Student: How does the starting design, an antibody Fv, sit on its target, a beta-lactamase from Dissulfuribacter thermophilus, possibly just one domain of it?

Target: MFGLGVSQDYAKAAYWYQKAAEKEDPDAMYYLAFMYHLGHGVSQDYAKAFYWYQKAAEKGEPKAMNSLGSMYKLGHGVSQDYAKAVYWYRKAAELGDSWAMYHLGQMYENGQGVPQSYEKAVYWYRKAAELGNKTAKAKLQRDKKKY

Starting design: VH: EVKLEESGGGLVQPGGSMKLSCAASGFFLGEYSIDWVRQSPEKGLEWVAEIIPDEDGVAIHYAESVKGRFTVSRDDSKSSVYLQMNSLRAEDTGIYYCSGNSYRYWGQGTLVTVSA VL: QVVLTQSPGIMSASPGEKVTITCSASSSVDWMYWFQQKPGTSPKLWIYSTSNLASGVPARFRGSGSGTSYSLTISRMEAEDAATYYCQQDDEYPETFGGGTKLEIK

Tutor: The model cannot place it with confidence. All the structures and binding effects here are predictions, and none is a measurement. Numbering is sequential along each chain, and residues without a VH or VL label are the target's.

Student: Is VH E31M with VL W31L favourable for binding?

Tutor: No, it is predicted to be unfavourable. CDR-H1 loses a charge and CDR-L1 an aromatic ring, but no reliable pose shows why that matters.

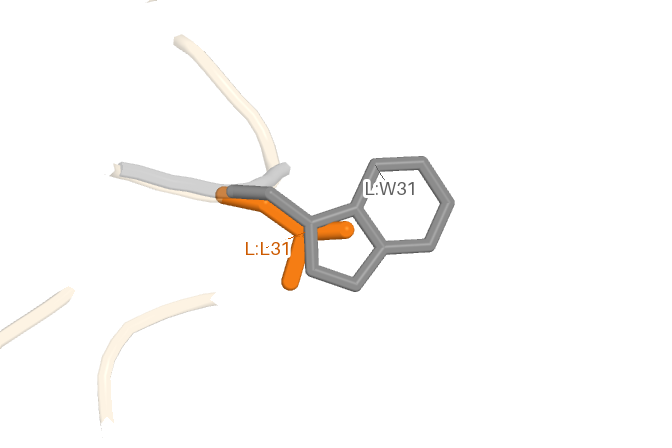
VL W31L with the old binder overlaid on the new pose, old side chain gray and new orange; target residues, blue in close-ups, are too distant to appear. The close-ups each come from a single predicted structure, whose polar contacts are dashed; only those that persist from model to model count as bonds in the text.

Student: Is VH D35T with VL S49H likely to be harmful?

Tutor: Yes, likely harmful. CDR-H1 gives up an acid and CDR-L2 gains bulk, with the placement still uncertain.

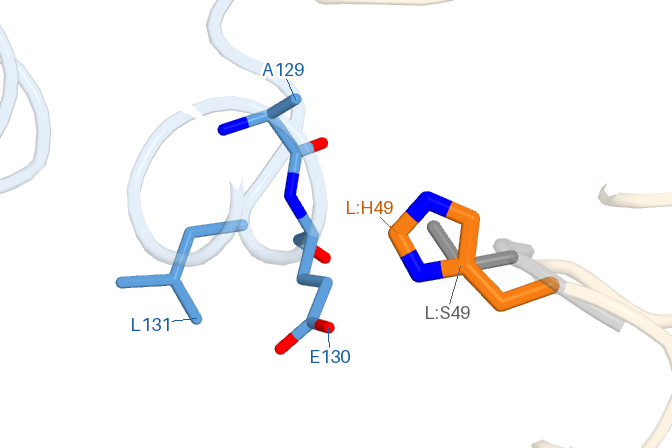
VL S49H with target Ala129, Glu130 and Leu131.

Student: Where does VH I52V/P53L stand against the incumbent, our best so far?

Tutor: Behind it in the predictions. Removing proline may loosen CDR-H2, though there are no dependable contacts to judge by.

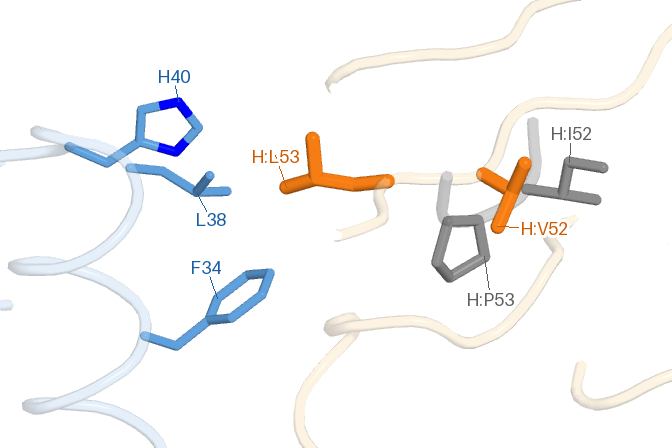
VH I52V/P53L, old binder overlaid on the new pose, with target Phe34, Leu38 and His40.

Student: Does VH F28I/I52K retain less affinity?

Tutor: Yes, less is predicted. CDR-H1 loses a ring and CDR-H2 gains a positive charge, and the pose stays unresolved.

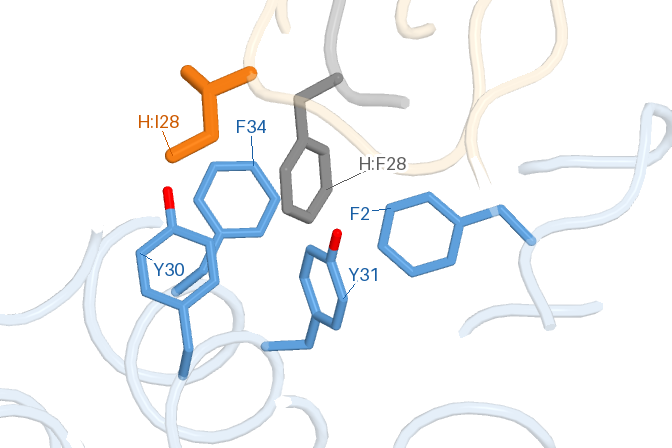
VH F28I with target Phe2, Tyr30, Tyr31 and Phe34.

Student: Is VH F28Y/Y103N favourable?

Tutor: No, it is computed as unfavourable. Adding a hydroxyl in CDR-H1 and removing a ring from CDR-H3 yields no trustworthy interface.

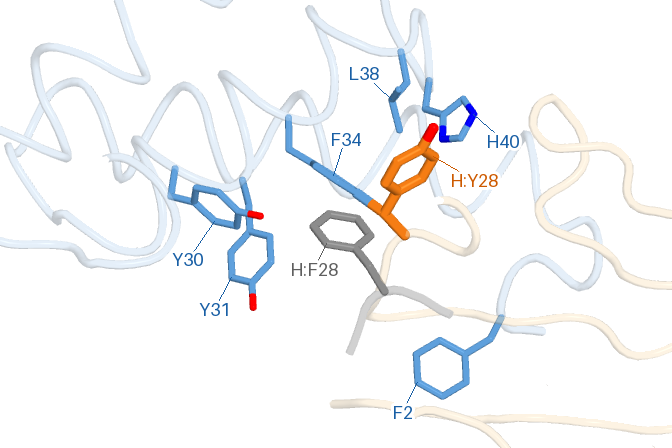
VH F28Y with target residues including Tyr31, Phe34 and Leu38.

Student: Would VL E92D/Y93W harm binding?

Tutor: Likely so. CDR-L3 gets a shorter acid and a larger ring, again without a pose to explain the result. The starting design remains the incumbent.

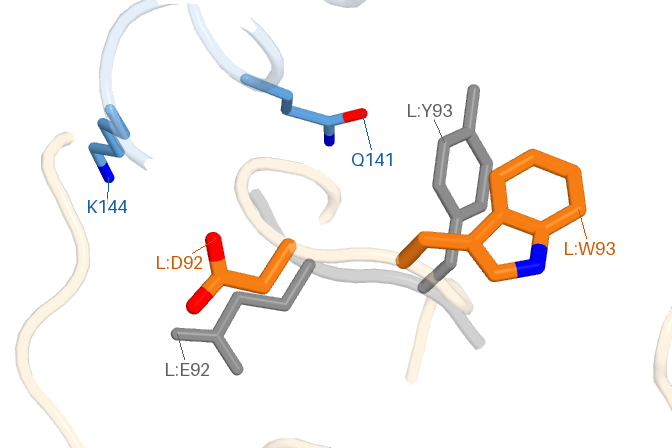
VL E92D/Y93W with target Gln141 and Lys144.

Student: Where does VH G26S with VL D90W stand?

Tutor: Ahead in predicted binding, so both substitutions carry forward. A pose now emerges, with VL Trp90 of CDR-L3 lying against Gly132, Lys134 and Lys137. A broad indole suits a bare glycine backbone and the hydrocarbon stems of lysines. VH Ser26 in CDR-H1 makes no lasting contact, so the tryptophan is the likelier cause, though it is not isolated.

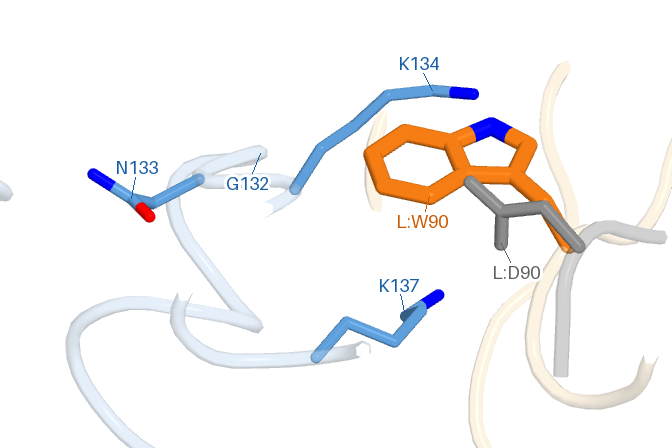
VL D90W with target Gly132, Asn133, Lys134 and Lys137.

Student: Does VH D54Y with VL Y33F retain less affinity than that?

Tutor: No, it is predicted to hold far more, and becomes the incumbent. In CDR-H2, VH Asp54 only grazes Arg142, whereas tyrosine covers Thr135, Ala138, Lys139 and Arg142, plausibly because a ring can span that helical face. In CDR-L1, VL Tyr33 brushes Ala129 and Lys137, while phenylalanine settles on Gly132.

The pose also shifts: VH Glu31 and VH Tyr32 reach Trp99, while VH Pro53 leaves it and VH Phe28 leaves Phe34. Neither substitution can take sole credit.

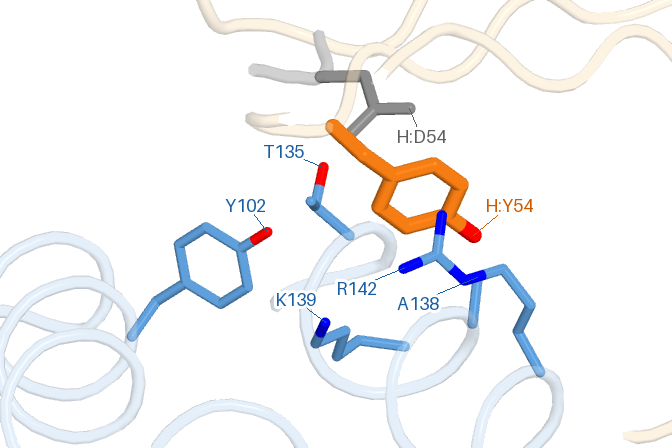
VH D54Y with target Tyr102, Thr135, Ala138, Lys139 and Arg142.

Student: Is VH S33Y with VL D91N favourable?

Tutor: No, it is strongly unfavourable in the model. VH Ser33 in CDR-H1 rests on Lys134; tyrosine adds contact with Asn133 and hydrogen bonds to the backbone of Lys134 and Thr135. But the pose moves, parting VH Glu31 from Trp99 and VH Ile52 from Thr135. In CDR-L3, neutralising VL Asp91 reduces its salt bridge with Lys137 to a hydrogen bond. Crowding, lost charge or both may outweigh the new contacts.

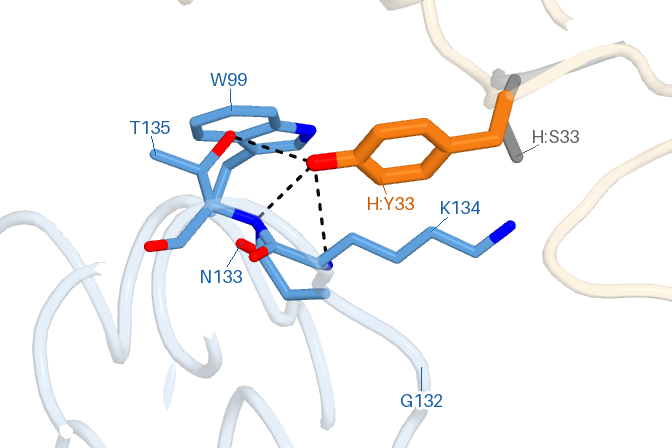
VH S33Y, old binder overlaid on the new pose, with target Trp99 and Gly132 through Thr135.

Student: Is VH E50H with VL W90D likely to be harmful?

Tutor: Yes, likely very harmful. VH Glu50 in CDR-H2 forms a salt bridge with Lys134, and VL Trp90 rests against that same lysine. With both replaced, no convincing pose survives. This suggests the site is an anchor, without separating the roles of acid and ring.

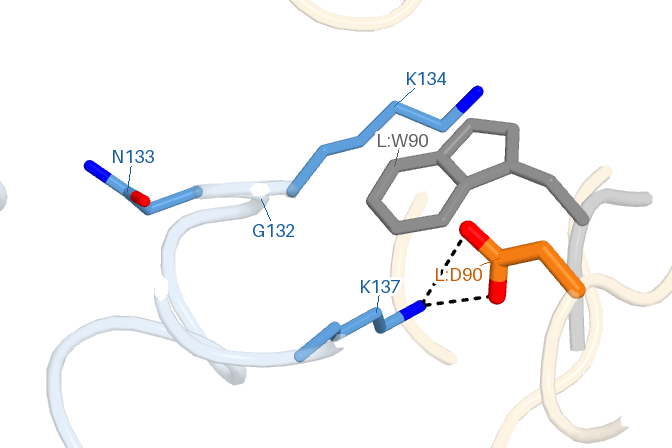
VL W90D with target Gly132, Asn133, Lys134 and Lys137.

Student: Where does VH S26L/E55D stand?

Tutor: Ahead by prediction, making it the new incumbent. VH Ser26 only skims Tyr10, Phe34 and His40. Leucine nestles against Phe34 and Met35, and its backbone hydrogen-bonds to His40. VH Phe28 regains Phe34 as VH Phe27 slips off, and VL Asp30 gains a salt bridge with Lys137.

Shortening VH Glu55 in CDR-H2 costs a salt bridge with Lys73 and a hydrogen bond to Gln106, leaving only glancing contacts. The added hydrophobic packing may more than compensate.

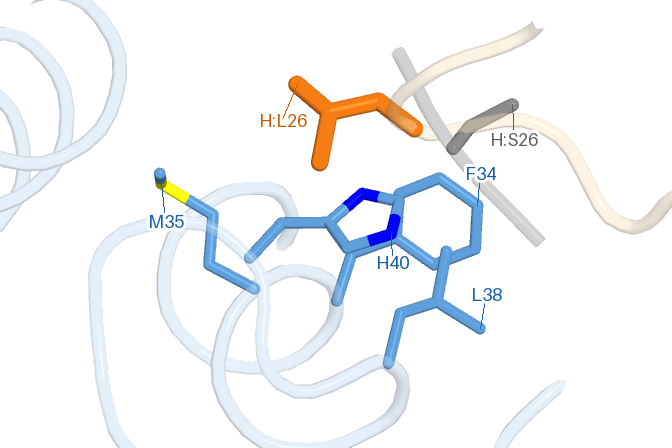
VH S26L with target Phe34, Met35, Leu38 and His40.

Student: Does VH N101D with VL E92Y retain less affinity?

Tutor: No, about the same is expected, so the incumbent stays. In CDR-H3, aspartate keeps VH Asn101's hydrogen bond to Trp99, although the packing there goes. VL position 92 has no persistent target contact as either residue.

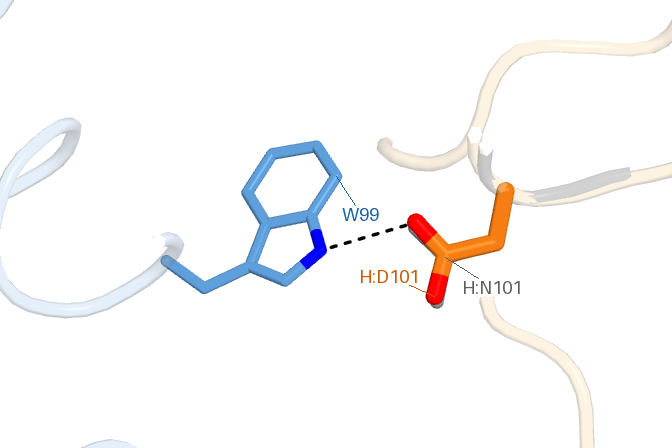
VH N101D with target Trp99.

Student: Is VH E31Q with VL D30E favourable?

Tutor: It is predicted to be neutral, and is not kept. Like the glutamate, VH Gln31 lies on Trp99 and hydrogen-bonds to His103, so charge seems dispensable there. The longer acid at VL position 30 still pairs with Lys137. A new hydrogen bond from VH Asp55 to Gln106 brings no evident benefit.

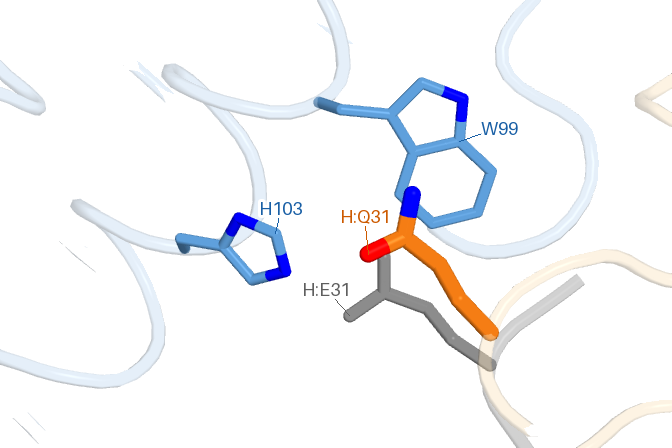
VH E31Q with target Trp99 and His103.

Student: Would VH F27H/S102G harm binding?

Tutor: Yes, severely, in the prediction. In CDR-H3, VH Ser102 hydrogen-bonds to the backbone of Gly132 and Lys134 and presses against that lysine. Glycine, lacking the hydroxyl, merely grazes Gly132. VH position 27 trades faint contact with Phe34 and Leu38 for packing on Tyr31. The pose shifts, separating VH Phe28 from Phe34 and VH Glu31 from His103. The lost serine bonds are a plausible cause, but the histidine may contribute.

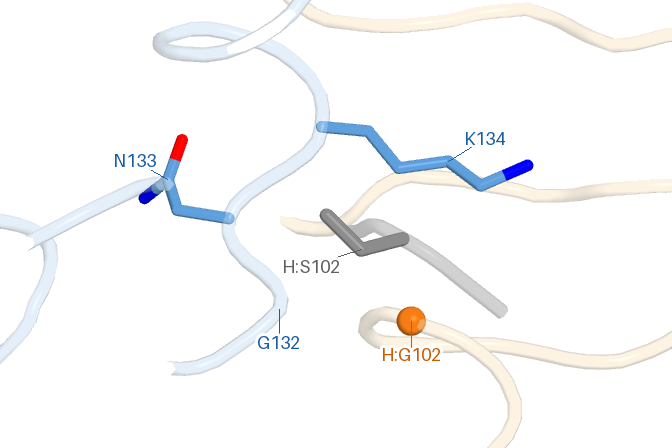
VH S102G with target Gly132, Asn133 and Lys134.

Student: Where does VH Y54M/N101I stand?

Tutor: Far behind in modelled binding. At VH position 54, methionine keeps Ala138 and Arg142 but loses the tyrosine's reach to Thr135 and Lys139. Isoleucine's side chain cannot accept a hydrogen bond from Trp99, as asparagine and aspartate can, and hardly meets it. VH Glu31 also loses its packing on Trp99, and VL Asp30 its salt bridge. Either substitution could be responsible.

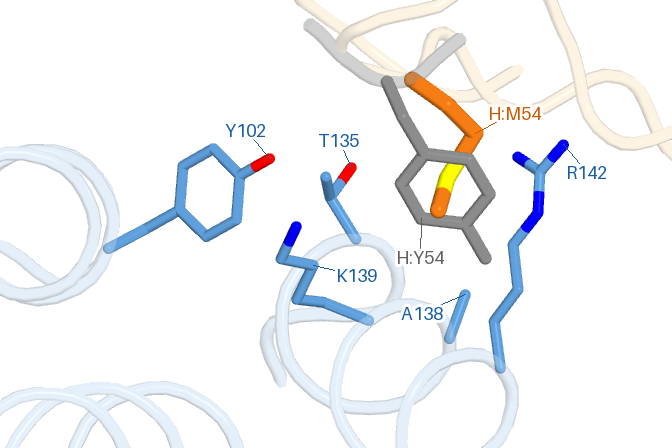
VH Y54M with target Tyr102, Thr135, Ala138, Lys139 and Arg142.

Student: Which design is best overall?

Tutor: The one with VH G26L/D54Y/E55D and VL Y33F/D90W. Its interface is confidently modelled, and it is predicted to bind far better than the start.

Final design: VH: EVKLEESGGGLVQPGGSMKLSCAASLFFLGEYSIDWVRQSPEKGLEWVAEIIPYDDGVAIHYAESVKGRFTVSRDDSKSSVYLQMNSLRAEDTGIYYCSGNSYRYWGQGTLVTVSA VL: QVVLTQSPGIMSASPGEKVTITCSASSSVDWMFWFQQKPGTSPKLWIYSTSNLASGVPARFRGSGSGTSYSLTISRMEAEDAATYYCQQWDEYPETFGGGTKLEIK

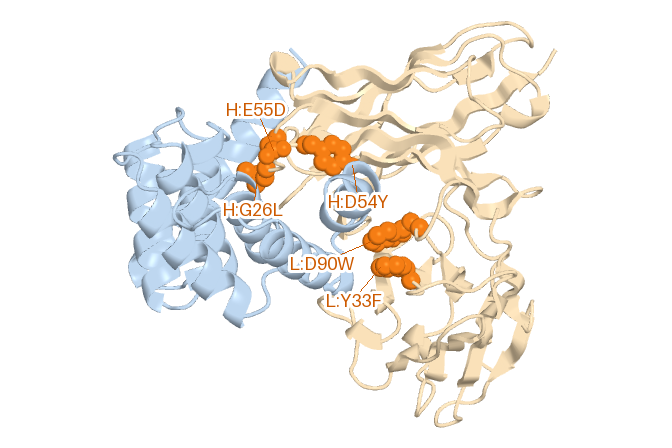
The final complex, target pale blue and binder pale orange, with side chains that differ from the start as orange spheres.

Student: What does this target want from a binder?

Tutor: The predictions favour surrounding its lysines with acids and rings. VH Asp35, VH Glu50 and VL Glu95 pair with Lys134, VL Asp30 and VL Asp91 with Lys137, and VL Trp90 lies against both. The backbone around Gly132 takes hydrogen bonds from VH Ser102, VH Arg104 and VL Ser49, with VL Phe33 alongside.

Further out, they favour a broad aromatic at VH 54 for the helix from Thr135 to Arg142, hydrophobic side chains at VH 26 and 28 for the Phe34 patch, and a hydrogen-bond acceptor at VH 101 for Trp99.

Since substitutions come in pairs, the warnings are inferences: avoid stripping acids or the tryptophan from around the lysines, adding bulk at VH 33, removing the hydroxyl at VH 102, or putting aliphatic side chains at VH 54 and 101.